Designing a nanobody against bacteriophage Gp15 protein

Target, bacteriophage Gp15 protein from Bacillota: MNLLIDLAPITVDIDGIEYGINSDFRTSILFELLMQDNEINEEYKIINALELYYPVVPTNINEAVEKILWFYRCGKDISYQKRNAKCKGGTQIYSFEHDDDYIYSAFLDQYGVDLQDIDYLHWWKFKAMFKSLKEDNEIVKIMGYRSIDLSKIKAKEEKMHYRKMKELYKIPKNISASEEAKLKNIEEALLSGKDLMNLL

Starting nanobody, numbered sequentially along the chain: QVQLQESGGGLVQAGGSLRLSCAASGTTFALYDFGWYRQAPGKERELVAGIDTGGDTNYADSVKSRFTISRDNAKNTVYLQMNSLKPEDTAVYYCAADYMFGYDDPYWGQGTQVTVSS

All structures and outcomes here are computed, not measured, so real binding may differ.

Trial 1. Problem: What does G102D+D105Q in CDR3 do to the starting design? Solution: The pair is predicted to weaken binding. Neither position makes a firm contact before or after. The pose shifts, however, breaking the hydrogen bond from binder Y99 to target K45 and placing binder D52 near the like-charged target D77. Either change could contribute, and the start remains the running best.

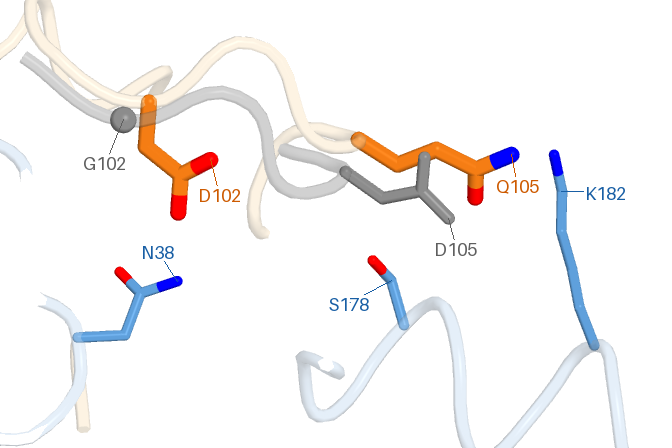
G102D+D105Q near target N38, S178 and K182, with the old binder laid onto the new pose, old side chains gray, new ones orange and target residues blue. Throughout, dashed lines are the polar contacts of just the one model drawn; some don't hold up in repeat predictions, and the text doesn't count them.

Trial 2. Problem: How does T28I in CDR1 compare? Solution: Predicted affinity is higher. Isoleucine gives up threonine's side-chain hydrogen bond to target E42, keeps the backbone bond and packing there, and adds packing against target I46. The pose shifts, and binder Y32 also meets E42. Nonpolar contact seems worth more here than the lost bond. This becomes the running best.

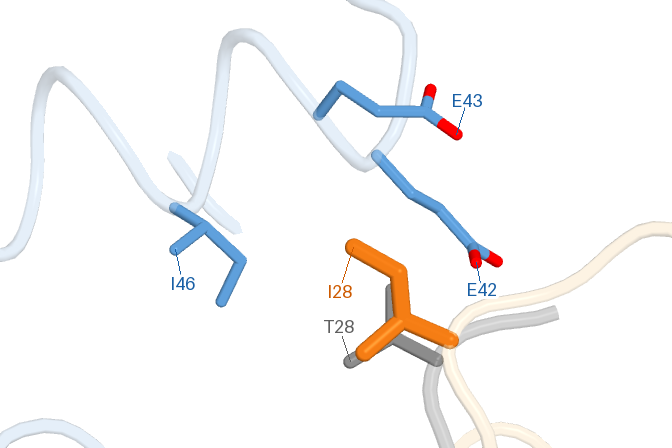
T28I beside target E42, E43 and I46.

Trial 3. Problem: What follows from Y99E in CDR3? Solution: It is predicted to impair binding severely. The tyrosine lies against target M35 and hydrogen-bonds to that residue's backbone and to target K45. With glutamate, no reliable bound arrangement emerges. A shorter, charged side chain probably cannot replace a ring that both packs and positions a hydroxyl. The edit is dropped.

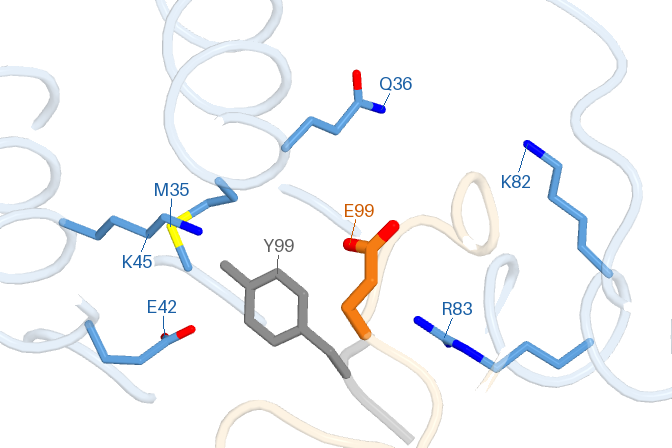
Y99E with target M35, Q36, E42, K45, K82 and R83.

Trial 4. Problem: What is the effect of I51V+D56T in CDR2? Solution: Together they are predicted to boost binding. V51 only grazes target Y80, while T56 loses the aspartate's faint contacts with target D77, I78 and Q81. In the shifted pose, binder Y103 gains packing and a backbone hydrogen bond with target G90, and binder D104 forms a salt bridge with target K173. Removing a negative charge near D77 may help, but neither edit is tested alone. Both join the running best.

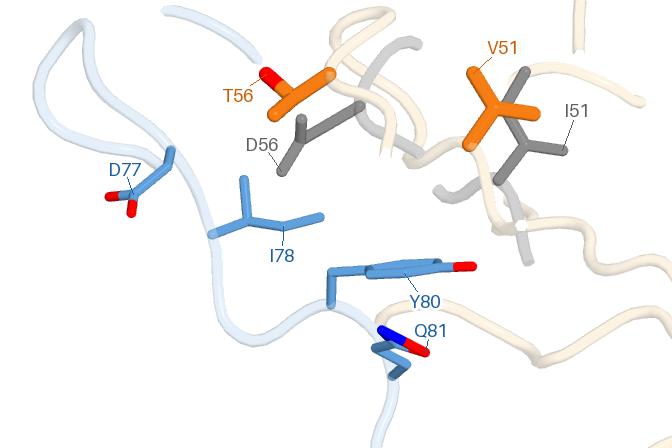
I51V+D56T near target D77, I78, Y80 and Q81.

Trial 5. Problem: How does A30R in CDR1 fare? Solution: Predicted affinity is lower. Alanine only brushes target E66 and L69, whereas arginine packs against target V65 and E66 and forms a salt bridge with the latter. Despite further gains elsewhere, binder I28, Y37 and Y103 lose interactions with target I46, C87 and G90, respectively. These losses may outweigh the new ones, and A30 stays.

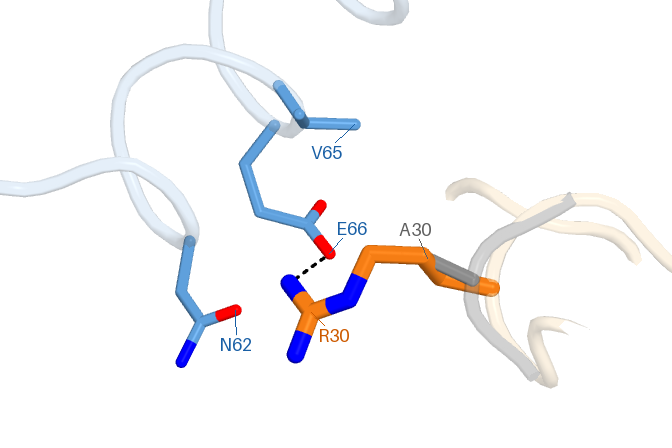
A30R with target N62, V65 and E66.

Trial 6. Problem: What happens with I28T, which restores the starting CDR1 residue? Solution: This is predicted to diminish binding sharply. Threonine regains its hydrogen bond to target E42 but loses the packing on E42 and I46. The Y103 backbone bond and D104 salt bridge in the binder's CDR3 also disappear. As in trial 2, nonpolar bulk appears to matter more than the polar bond, so I28 stays.

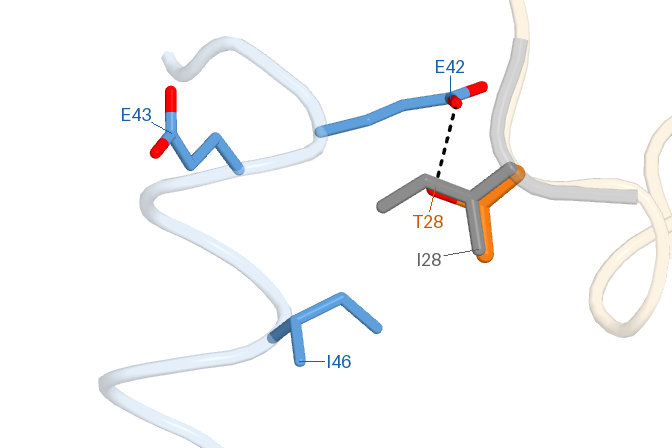
I28T beside target E42, E43 and I46.

Trial 7. Problem: What does D52L in CDR2 change? Solution: Predicted affinity is about the same. Leucine keeps the aspartate's packing against target I78 and adds target D77, while binder L31 loses contact with target L69. Gains and losses may cancel, and removing the charge does not seem sufficient by itself. The running best is unchanged.

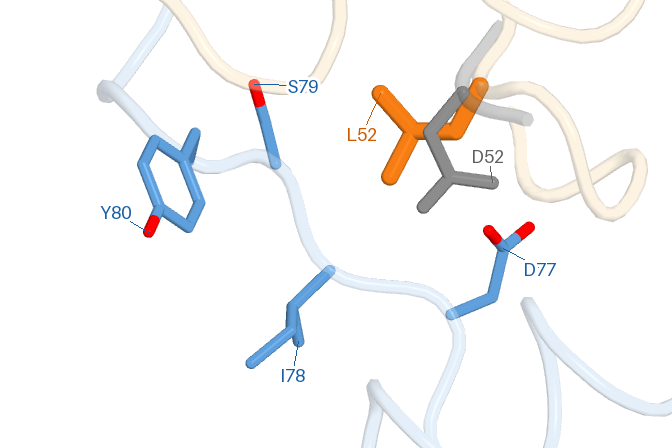
D52L near target D77, I78, S79 and Y80.

Trial 8. Problem: How does the design respond to D104S in CDR3? Solution: The edit is predicted to weaken binding. Uncharged serine cannot keep the salt bridge to target K173 and finds no lasting partner. Neighbouring binder Y103 also lets go of target G90, suggesting that the charge pair helps hold this stretch of loop in place. D104 is retained.

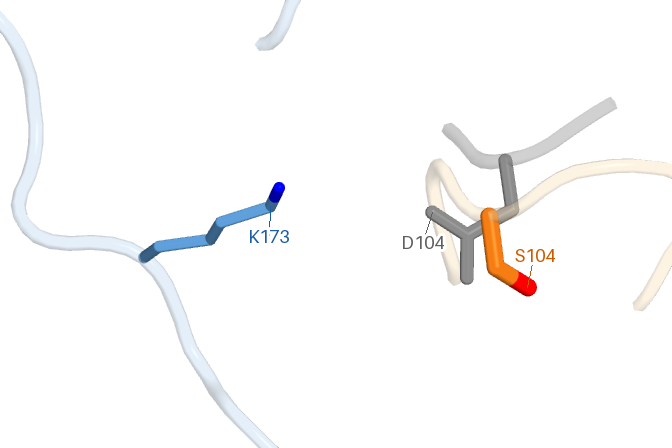
D104S with target K173.

Trial 9. Problem: Where does Y103L in CDR3 leave the design? Solution: Predicted affinity is much lower. Tyrosine spreads across target G90, T91 and Q92, with a backbone hydrogen bond to G90, but leucine reaches only Q92. Binder D104 and D105 lose their links to target K173 and G89 as well. The broad ring probably seats this segment against the target's loop, and it stays.

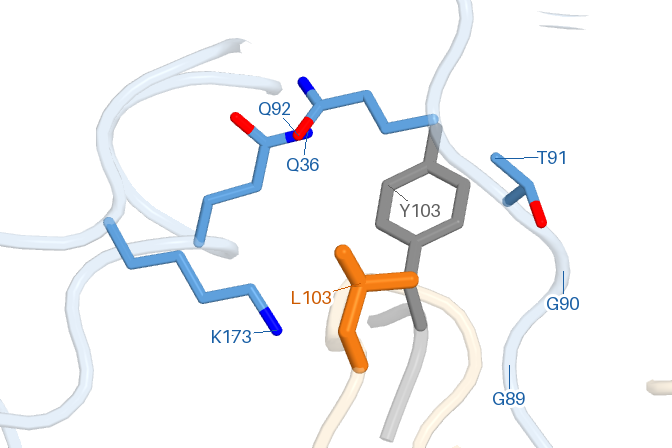
Y103L with target Q36, G89, G90, T91, Q92 and K173.

Trial 10. Problem: What does Y99Q in CDR3 do? Solution: It is predicted to impair binding greatly. No dependable pose remains to replace the tyrosine's contacts with target M35 and K45. Glutamine is neutral and can hydrogen-bond, yet it fares like glutamate, so the missing ring and its reach are a likelier explanation than charge. Y99 is kept.

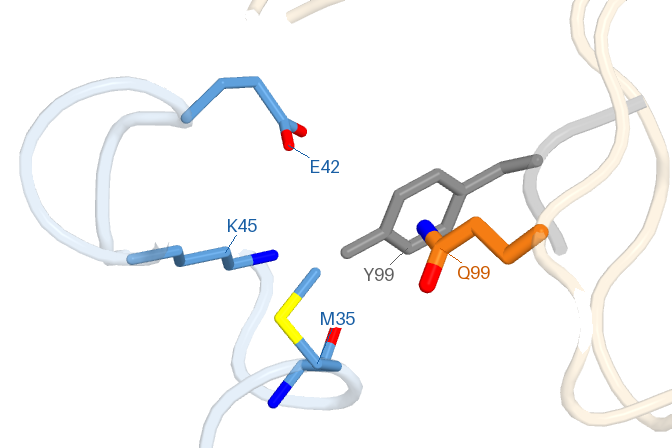
Y99Q with target M35, E42 and K45.

Trial 11. Problem: What comes of I28A in CDR1? Solution: Predicted affinity is far lower. Isoleucine covers target E42 and I46, and with alanine the complex cannot be modelled with confidence. Being nonpolar is apparently not enough, as the side chain also needs the length to reach I46. The running best stands.

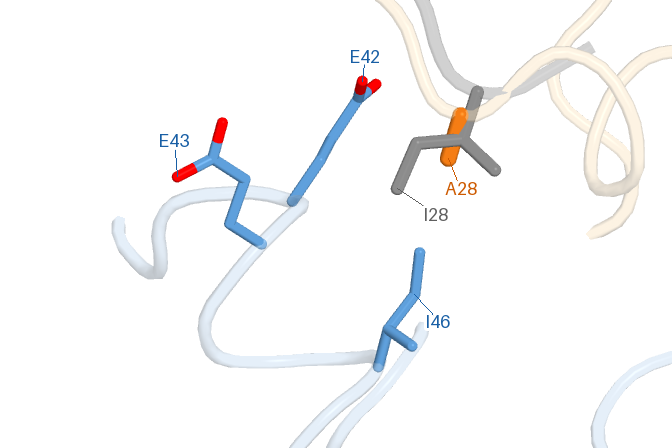
I28A beside target E42, E43 and I46.

Trial 12. Problem: How does T53R in CDR2 turn out? Solution: It is predicted to diminish binding heavily. Threonine hydrogen-bonds to target R73, while the arginine variant has no trustworthy pose. A long, positive side chain facing another arginine plausibly brings both crowding and repulsion. T53 stays.

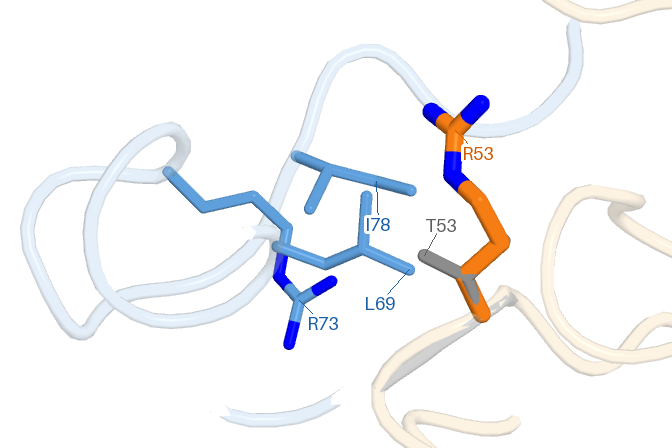
T53R laid onto the earlier design's pose, with target L69, R73 and I78.

Trial 13. Problem: What is the result of I28A+D33K in CDR1? Solution: The pair is predicted to weaken binding. A28 keeps its contacts with target E42 but misses I46, and binder L31 loses its packing on both. K33 rests against target Y80 as the aspartate does, and binder Y37 and N58 gain contacts there. Comparison with trial 11 suggests that D33K softens the cost of I28A, though the lysine's own contacts do not show why. Neither edit is kept.

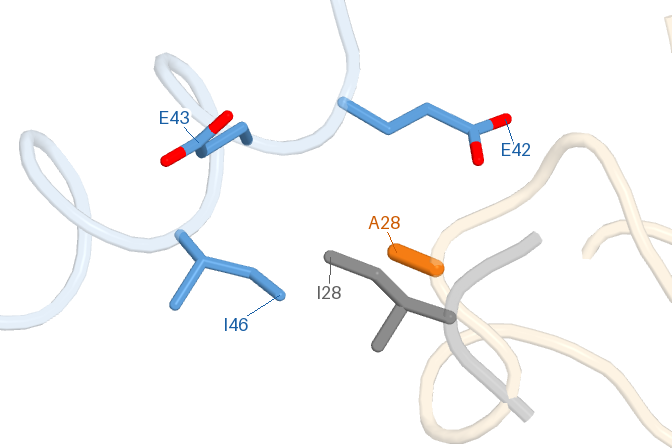
I28A beside target E42, E43 and I46.

Trial 14. Problem: What does L31E+Y32H in CDR1 produce? Solution: Predicted affinity is much lower. L31 nestles among target M35, E42, I46 and L69, and Y32 packs against and hydrogen-bonds to E42. The variant yields no credible pose. A negative charge in this largely nonpolar patch is a plausible cause, but the two edits cannot be separated here. Both are discarded.

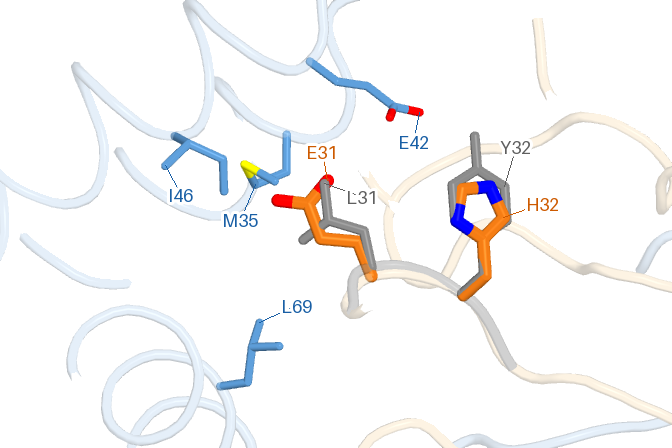
L31E+Y32H laid onto the earlier design's pose, with target M35, E42, I46 and L69.

Trial 15. Problem: What is the effect of D52S in CDR2? Solution: It is predicted to strengthen binding. Serine trades the aspartate's packing on target I78 for a hydrogen bond to target D77. Binder D33 gains a salt bridge to target R83, and framework residues Y37 and L47 pack against target Y80 and Q81, although CDR3 loses its bonds to target G89, G90 and K173. Since leucine makes little difference, a small hydrogen-bond donor seems to be what suits this spot. This becomes the running best.

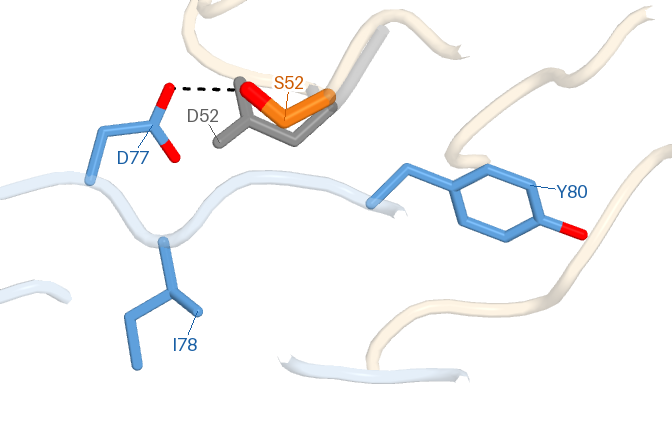
D52S near target D77, I78 and Y80.

Trial 16. Problem: How does L31D in CDR1 compare? Solution: This edit is predicted to impair binding severely. Leucine's packing against target M35, E42, I46 and L69 gives way to an uncertain pose. Aspartate probably removes nonpolar contact while repelling E42, which fits trial 14 and shows that an acid at 31 is enough for a large predicted loss. L31 stays.

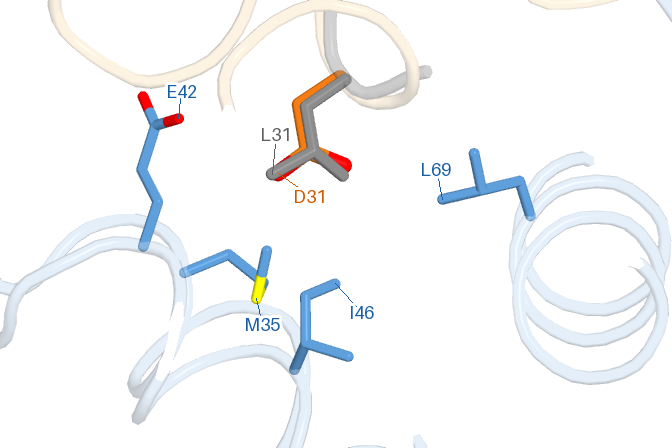
L31D laid onto the earlier design's pose, with target M35, E42, I46 and L69.

Trial 17. Problem: What follows from V51W in CDR2? Solution: Predicted affinity is lower. Both side chains only skim target Y80, but with tryptophan, binder S52 and T53 lose their hydrogen bonds to target D77 and R73, and binder L31 leaves target L69. The bulky ring may distort CDR2 from within. The edit is dropped.

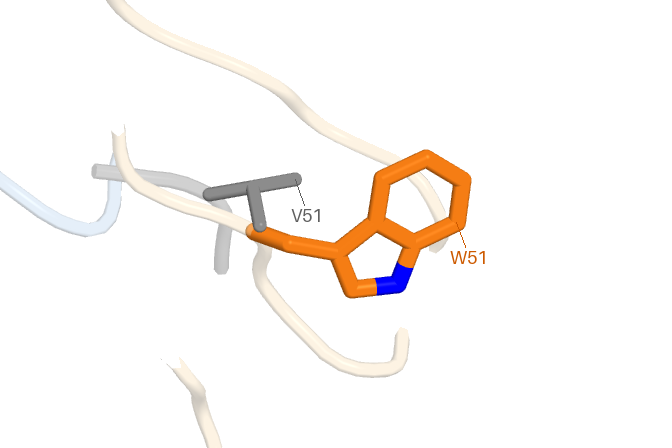
V51W, with no target residue close enough to be drawn.

The best design overall comes from trial 15 and carries T28I+I51V+D52S+D56T. Its predicted affinity is far higher than that of the start, and its interface is modelled with confidence.

Final nanobody: QVQLQESGGGLVQAGGSLRLSCAASGTIFALYDFGWYRQAPGKERELVAGVSTGGTTNYADSVKSRFTISRDNAKNTVYLQMNSLKPEDTAVYYCAADYMFGYDDPYWGQGTQVTVSS

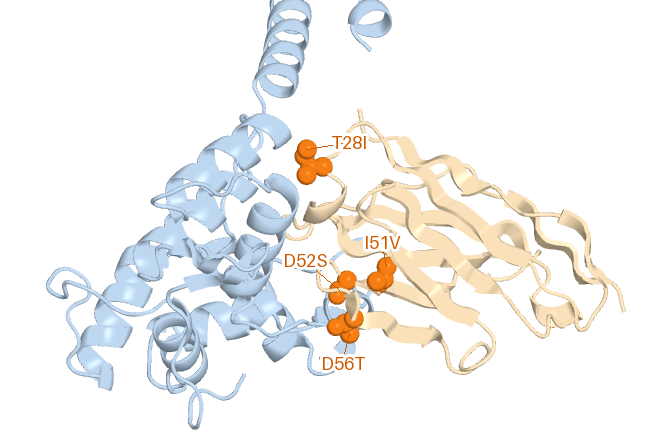
The final complex, with the target pale blue, the binder pale orange and side chains that differ from the start as orange spheres.

Against this target, the predictions favor sizeable nonpolar side chains at binder positions 28 and 31, with I28 reaching target I46 and L31 covering target M35, I46 and L69. In CDR3 they favor tyrosine at 99, facing target M35 and K45, and at 103, lying on target T91 and Q92. Binder M100 and F101 pack against target L69 and Y72, although neither is tested by an edit. Aspartate is preferred to serine at 104, even though its salt bridge is absent from the final model.

In CDR2 the predictions favor small, neutral hydroxyl side chains, with S52 and T56 bonding to target D77 and T53 to target R73. The evidence for T56 comes only from a paired edit. They disfavor acids at binder position 31, smaller residues at 28, loss of the ring at 99 or 103, arginine at 30 or 53, and tryptophan at 51.